The target is a Cro/Cl family transcriptional regulator from Enterobacterales.

Target sequence: MLKESVLKFYGGPSKTAAAIGITHSAVCQWGRVIPEKQAFVLERLTKKKLKYDPKMYAKHRSSIA

Starting minibinder: SNEEQARKTRRFARRLKRRILRNGKSAEEILRIIAEEVKEAAASGVGLYAIMDATLKVLVKVLGGDEDKFVAFMERNARAFNRIWNKADALQ

Backbone model:
């Protein structure tokens, strides 16, 4: 779920923070793709107008140490 | 296994729904029940997103399938839900 899409839906960082119960600073610190937990919740809060896409959060686990 | 995860998730969802319908007289009681059942499921090895999906689906059902009531409940209690998810995540 893109940060830009979430901010557009709610009308900015402050309104987004209020709707999902986190700080304005936490919203502002989001990267291009928002945290997966928040995306999962936001799909339901927006009645699927914003969609959770698992492929955006599928991180390859290449070789390990 | 995936089958074991699915079985545990179904058990979590059934128990959560039963407890909320039986004892969820207020938002405070509903949130306490969710916090307890989520913590137990996370500690028993149910994945966080399976727990979250099941919890949100149960909430929609116990609110009579009313998505507007569900959204209002989630937004009103958003900080409490964030604490519940973060504690469950820490147990993974």
């Amino acid at each position: 779920m893109l940060k830009e899409s979430v901010l557009k839906f709610y009308g900015g960082p402050s309104k987004t923070a209020a709707a999902i119960g986190i700080t304005h600073s936490a919203v502002c610190q989001w990267g291009r793709v928002i945290p997966e937990k928040q995306a999962f919740v936001l799909e339901r809060l927006t009645k699927k107008k914003l969609k959770y896409d698992p492929k955006m959060y599928a991180k390859h686990r290449s070789s390990i140490a | 296994s995936n089958e074991e995860q699915a079985r545990k998730t179904r058990r979590f969802a059934r128990r959560l729904k039963r407890r909320i319908l039986r004892n969820g007289k207020s938002a405070e009681e509903i949130l306490r029940i969710i916090a307890e059942e989520v913590k137990e499921a996370a500690a028993s090895g149910v994945g966080l997103y399976a727990i979250m999906d099941a919890t949100l689906k149960v909430l929609v059902k116990v609110l009579g399938g009313d998505e507007d009531k569900f959204v209002a409940f989630m937004e009103r209690n958003a900080r409490a839900f964030n604490r519940i998810w973060n504690k469950a995540d820490a147990l993974q």

Every structure and every verdict on binding here comes from computation, not measurement.

Is Tyr49Val + Asp89Phe an improvement over the starting design? No, it is predicted to be a step backward. On binder helix 3, Val49 loses tyrosine's hydrogen bond to target Glu36 and its packing against Lys37. On helix 4, Phe89 gives up a salt bridge to that same lysine. Either mutation could be responsible.

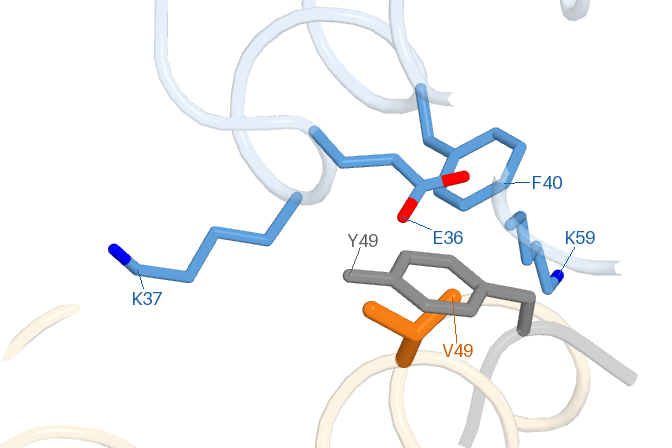
Tyr49Val, with the old side chain gray, the new one orange, and target Glu36, Lys37, Phe40 and Lys59 blue. Each close-up shows one of several predicted models, with close polar atoms joined by dashes; the discussion ignores those that don't recur across predictions.

Is Asp53Phe + Glu75Lys likely to hurt the interaction? Yes, badly, according to the prediction. Asp53, on helix 3, had rested against target Phe40 and paired with Arg44, while Glu75, on helix 4, only grazed target Ala19. This candidate cannot be placed reliably, so its contacts are unknown.

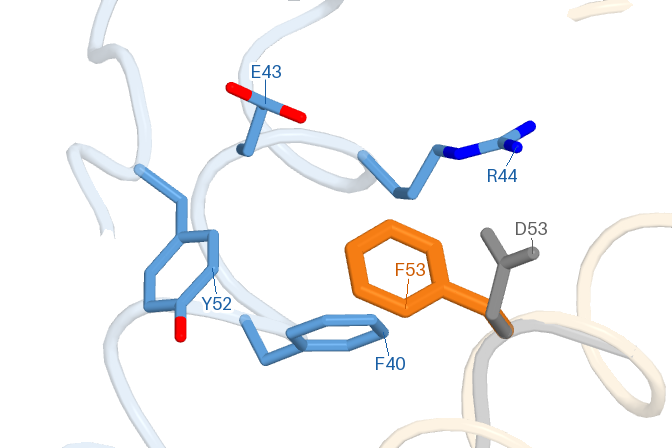
Asp53Phe, overlaid on the earlier pose, with target Phe40, Glu43, Arg44 and Tyr52.

If you tried Ala43Lys, what would you anticipate? Essentially no change in predicted binding. Neither side chain at this helix 2 position keeps contact with the target.

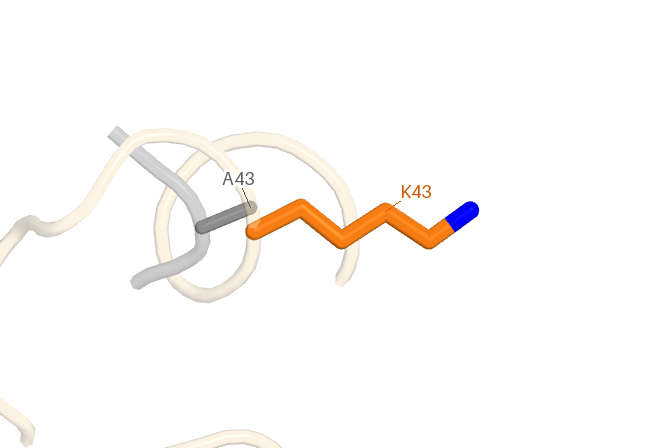
Ala43Lys, with no target residue near enough to draw.

Could Tyr49Phe + Asp89Glu cost the binder some grip? No, the modelled grip tightens, and both mutations are carried forward. Phe49 drops the hydrogen bond but still lies against target Glu36, Lys37 and Phe40, suggesting that the ring matters more than the hydroxyl. Glu89 keeps the salt bridge to target Lys37, perhaps helped by its longer reach. Neither can be credited alone.

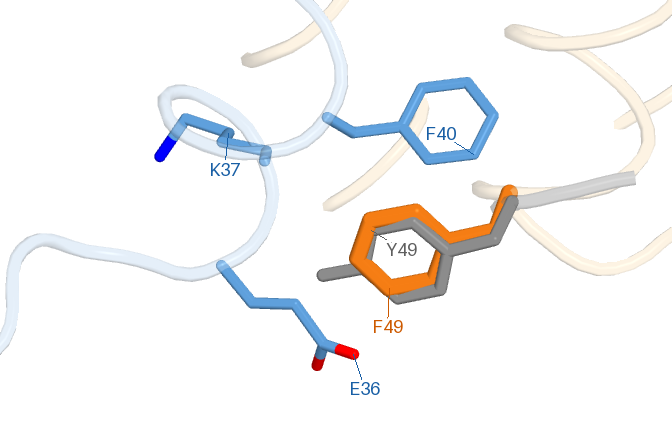
Tyr49Phe beside target Glu36, Lys37 and Phe40.

Does Met52Ser + Asp68Trp make a weaker or stronger partner? Far weaker, the prediction says. Met52, on helix 3, had packed against target Lys37 and Phe40, and Asp68, on helix 4, had paired with target Lys47. Losing nonpolar bulk and a complementary charge could both matter, but no dependable binding arrangement emerges to inspect.

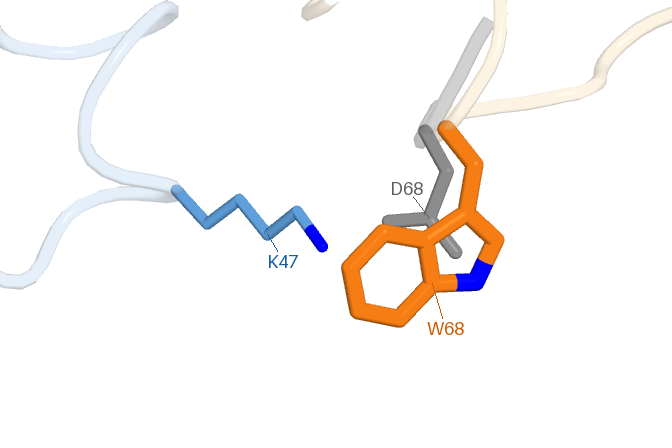
Asp68Trp, overlaid on the earlier pose, with target Lys47.

Were the binder to carry Val71Leu + Asn86Glu, how would it fare? It is predicted to match the best design so far, and is not kept. On helix 4, Leu71 retains valine's contact with target Leu45 and adds Lys47, while position 86 only brushes target Lys37 either way. Binder Asp68 loses its salt bridge as binder Glu67 gains one with target Arg44, possibly an even trade.

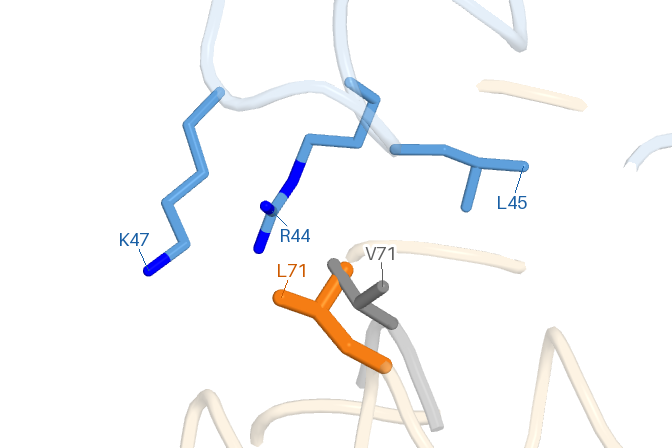
Val71Leu with target Arg44, Leu45 and Lys47.

Is Ala78Gln an improvement over the best design so far? No, it is a large step backward in computed binding. Ala78, on helix 4, sits against target Ile20. Glutamine keeps that contact and adds hydrogen bonds to the backbone of target Ala18 and Gly21, but binder Asn82 loses its bond to target Gln38. The extra bulk probably disturbs a close fit.

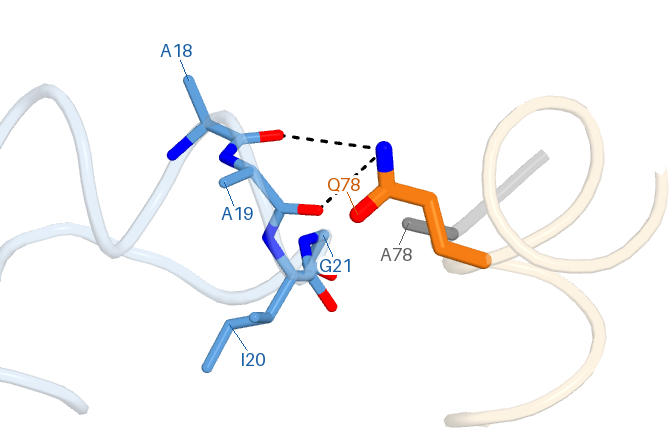
Ala78Gln with target Ala18, Ala19, Ile20 and Gly21.

Is Glu67Lys likely to hurt the interaction? No, it is expected to stay the same. Both side chains on helix 4 merely skim target Lys47, which may be why reversing the charge matters so little.

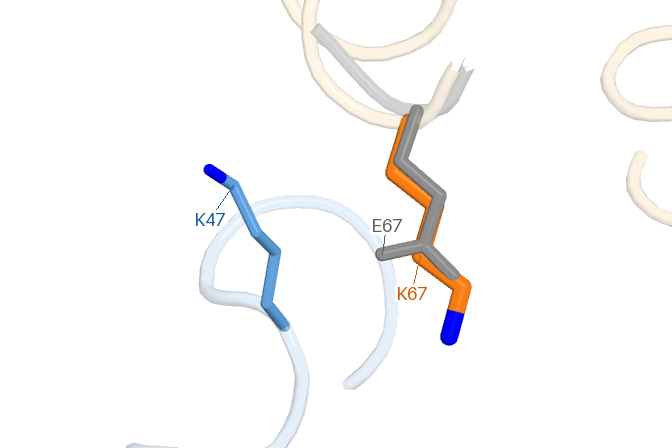
Glu67Lys near target Lys47.

What would you anticipate from Asp68Ala + Trp85Ala? A steep predicted decline. Ala68 cannot pair with target Lys47, binder Val71 leaves target Leu45, and binder Asn82 loses its bond to the backbone of target Ile20. That salt bridge disappeared earlier without net harm, so Trp85 may help support helix 4 despite hardly meeting the target. The pair leaves this unsettled.

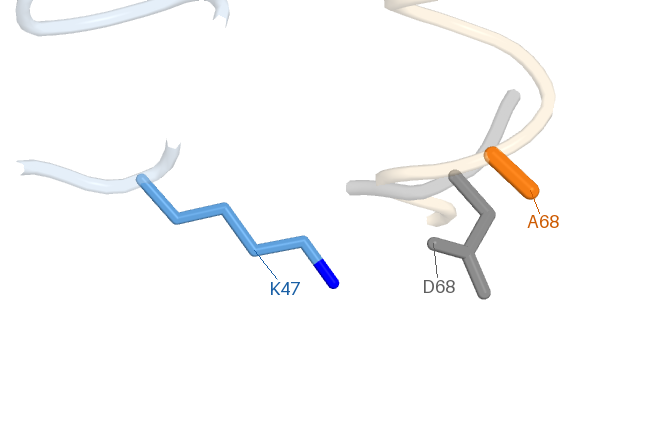
Asp68Ala with target Lys47.

Could Met74Tyr cost the binder some grip? No, the predicted grip tightens, and Tyr74 is kept. On helix 4, methionine reached target Leu45, whereas tyrosine covers both Val41 and Leu45. Binder Phe70 and Glu75 also settle against target Leu45 and Ala19, respectively. The ring seems to fill this nonpolar patch better.

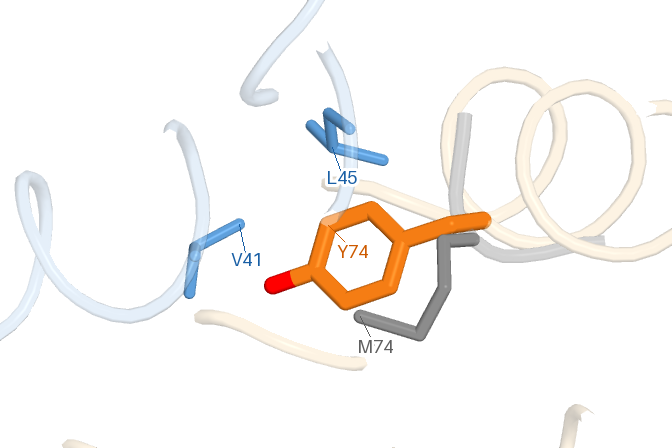
Met74Tyr beside target Val41 and Leu45.

Does Arg79Pro + Asn82Leu make a weaker or stronger partner? Weaker, by prediction. Leu82 touches target Ile22 but cannot make asparagine's hydrogen bonds to target Gln38 and the backbone of Ile20 and Gly21. Pro79 preserves arginine's contact with target Gly21, though proline may also strain helix 4.

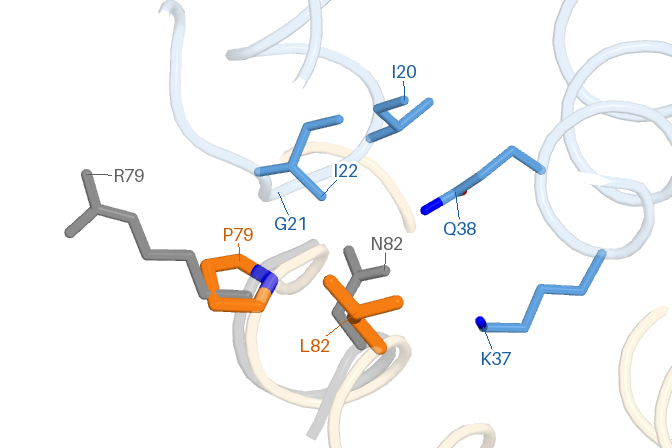
Arg79Pro + Asn82Leu with target Ile20, Gly21, Ile22, Lys37 and Gln38.

Were the binder to carry Leu56Phe + Leu63Phe, how would it fare? It is predicted to beat the best design so far, and both helix 3 mutations stay. Phe56 retains leucine's contact with target Arg44 and adds Phe40, while binder Leu48 gains packing against target Lys37. Binder Asn82 loses its bonds to the target backbone, apparently an affordable loss. Position 63 makes no lasting target contact, so Phe56 is the likelier contributor, though it is not tested alone.

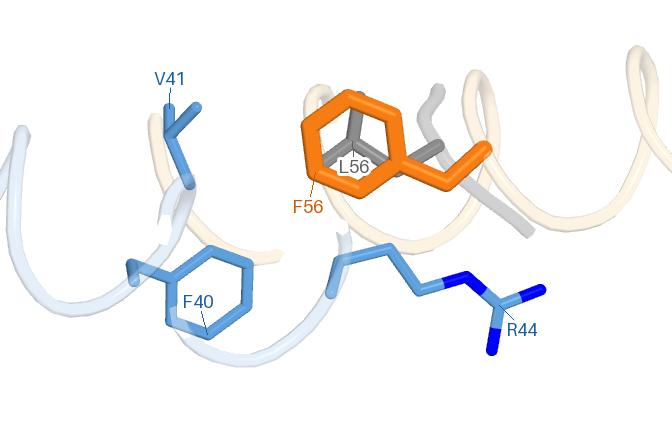
Leu56Phe with target Phe40, Val41 and Arg44.

Is Phe56Met + Glu75Lys an improvement? No, modelled binding takes a step backward. Met56 still meets target Phe40 and Arg44, and position 75 remains peripheral, but binder Leu48 slips off target Lys37. A flat ring may suit those neighbors better than a flexible chain, although the charge reversal could also contribute.

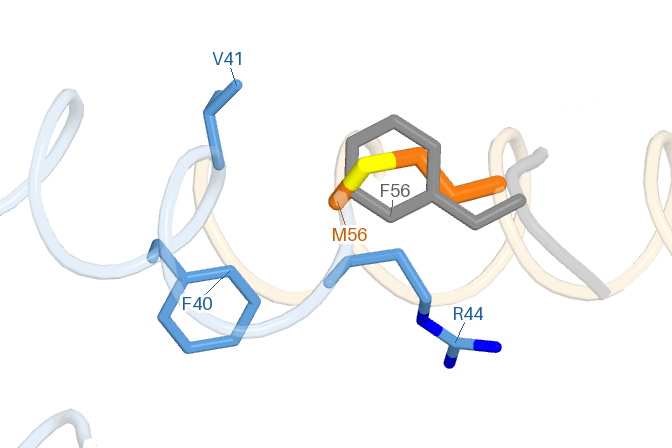
Phe56Met with target Phe40, Val41 and Arg44.

Is Ala78Glu likely to hurt the interaction? Yes, the predicted damage is severe. Alanine's contact with target Ile20 vanishes, Glu78 finds no stable partner, and the binder sits differently. A larger, charged group is probably hard to bury at this nonpolar spot.

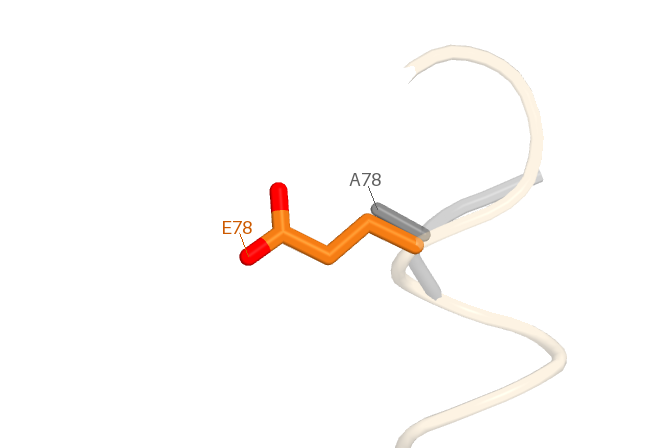
Ala78Glu, with the earlier binder overlaid on this candidate's pose and no target residue near enough to draw.

If you tried Ala78Gln + Glu89Tyr, what would you anticipate? A large decline in computed binding. Gln78 again bonds to the target backbone while binder Asn82 loses target Gln38, and Tyr89 forfeits the salt bridge to target Lys37. Ala78Gln was very costly alone, so it may explain much of this.

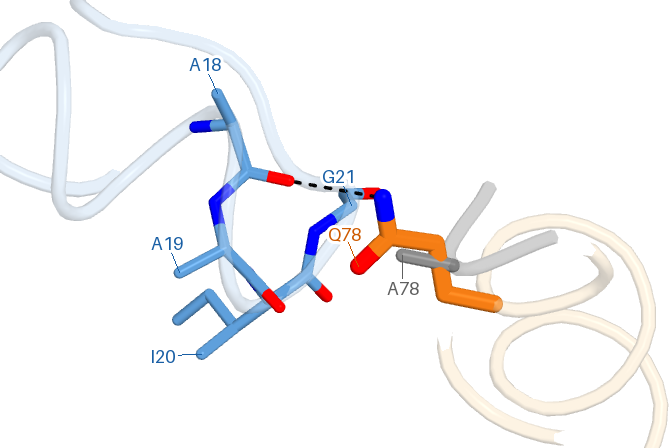
Ala78Gln beside target Ala18, Ala19, Ile20 and Gly21.

Could Leu48Val + Tyr74Trp cost the binder some grip? Yes, the modelled grip loosens greatly. On helix 3, the shorter Val48 no longer reaches target Lys37. Trp74 meets target Val41 and Leu45 as tyrosine did. Its larger ring may fit poorly, but the contacts do not fully explain so large a loss.

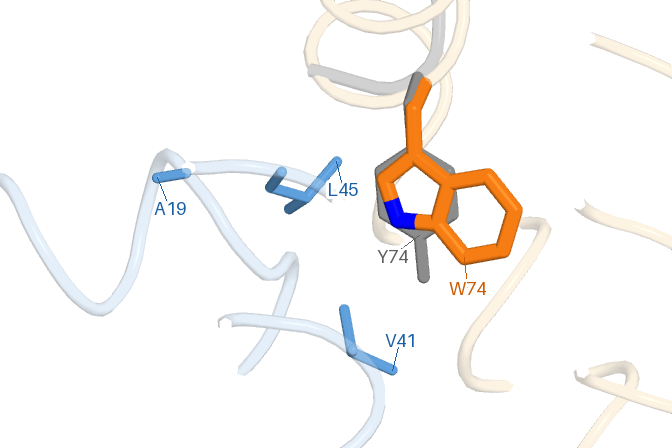
Tyr74Trp with target Ala19, Val41 and Leu45.

Does Val60Glu + Asn86Glu make a weaker or stronger partner? Far weaker in the prediction, with the binder repositioned. On helix 3, Val60 had grazed target Arg44, whereas Glu60 pairs with target Lys37. Position 86 loses its hydrogen bond to that lysine. Asn86Glu was tolerated in an earlier pair, which casts suspicion on the new charge at 60.

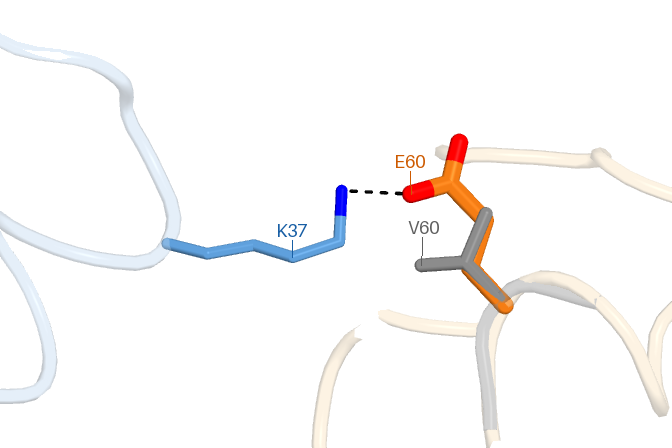
Val60Glu with target Lys37, the earlier binder overlaid on this candidate's pose.

The best design overall carries Tyr49Phe + Leu56Phe + Leu63Phe + Met74Tyr + Asp89Glu. It is predicted to bind far better than the starting design, through a confidently modelled interface.

Final sequence: SNEEQARKTRRFARRLKRRILRNGKSAEEILRIIAEEVKEAAASGVGLFAIMDATFKVLVKVFGGDEDKFVAFYERNARAFNRIWNKAEALQ

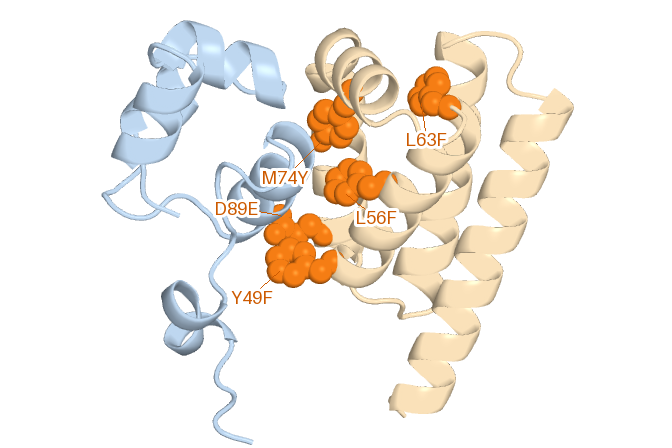
The final complex, with the target pale blue, the binder pale orange and the side chains that differ from the start as orange spheres.

So what does this target want from a binder? The predictions favor a largely nonpolar face on helices 3 and 4, with aromatic rings at binder positions 49 and 56 around target Phe40, and tyrosine at 74 over target Val41 and Leu45. Binder Leu48 and Met52 pack against target Lys37, and little Ala78 fits against target Ile20. They also favor keeping the polar partners: Asn82 for target Gln38, an acid at 89 for target Lys37 and, less certainly, Asp68 for target Lys47.

The clearest thing to avoid is a larger polar or charged residue at binder position 78, even one that adds hydrogen bonds. With less certainty, because the mutations came in pairs, the predictions also discourage shrinking binder residues 48, 49, 52 or 85, and placing phenylalanine at 53, an acid at 60, tryptophan at 74 or proline at 79.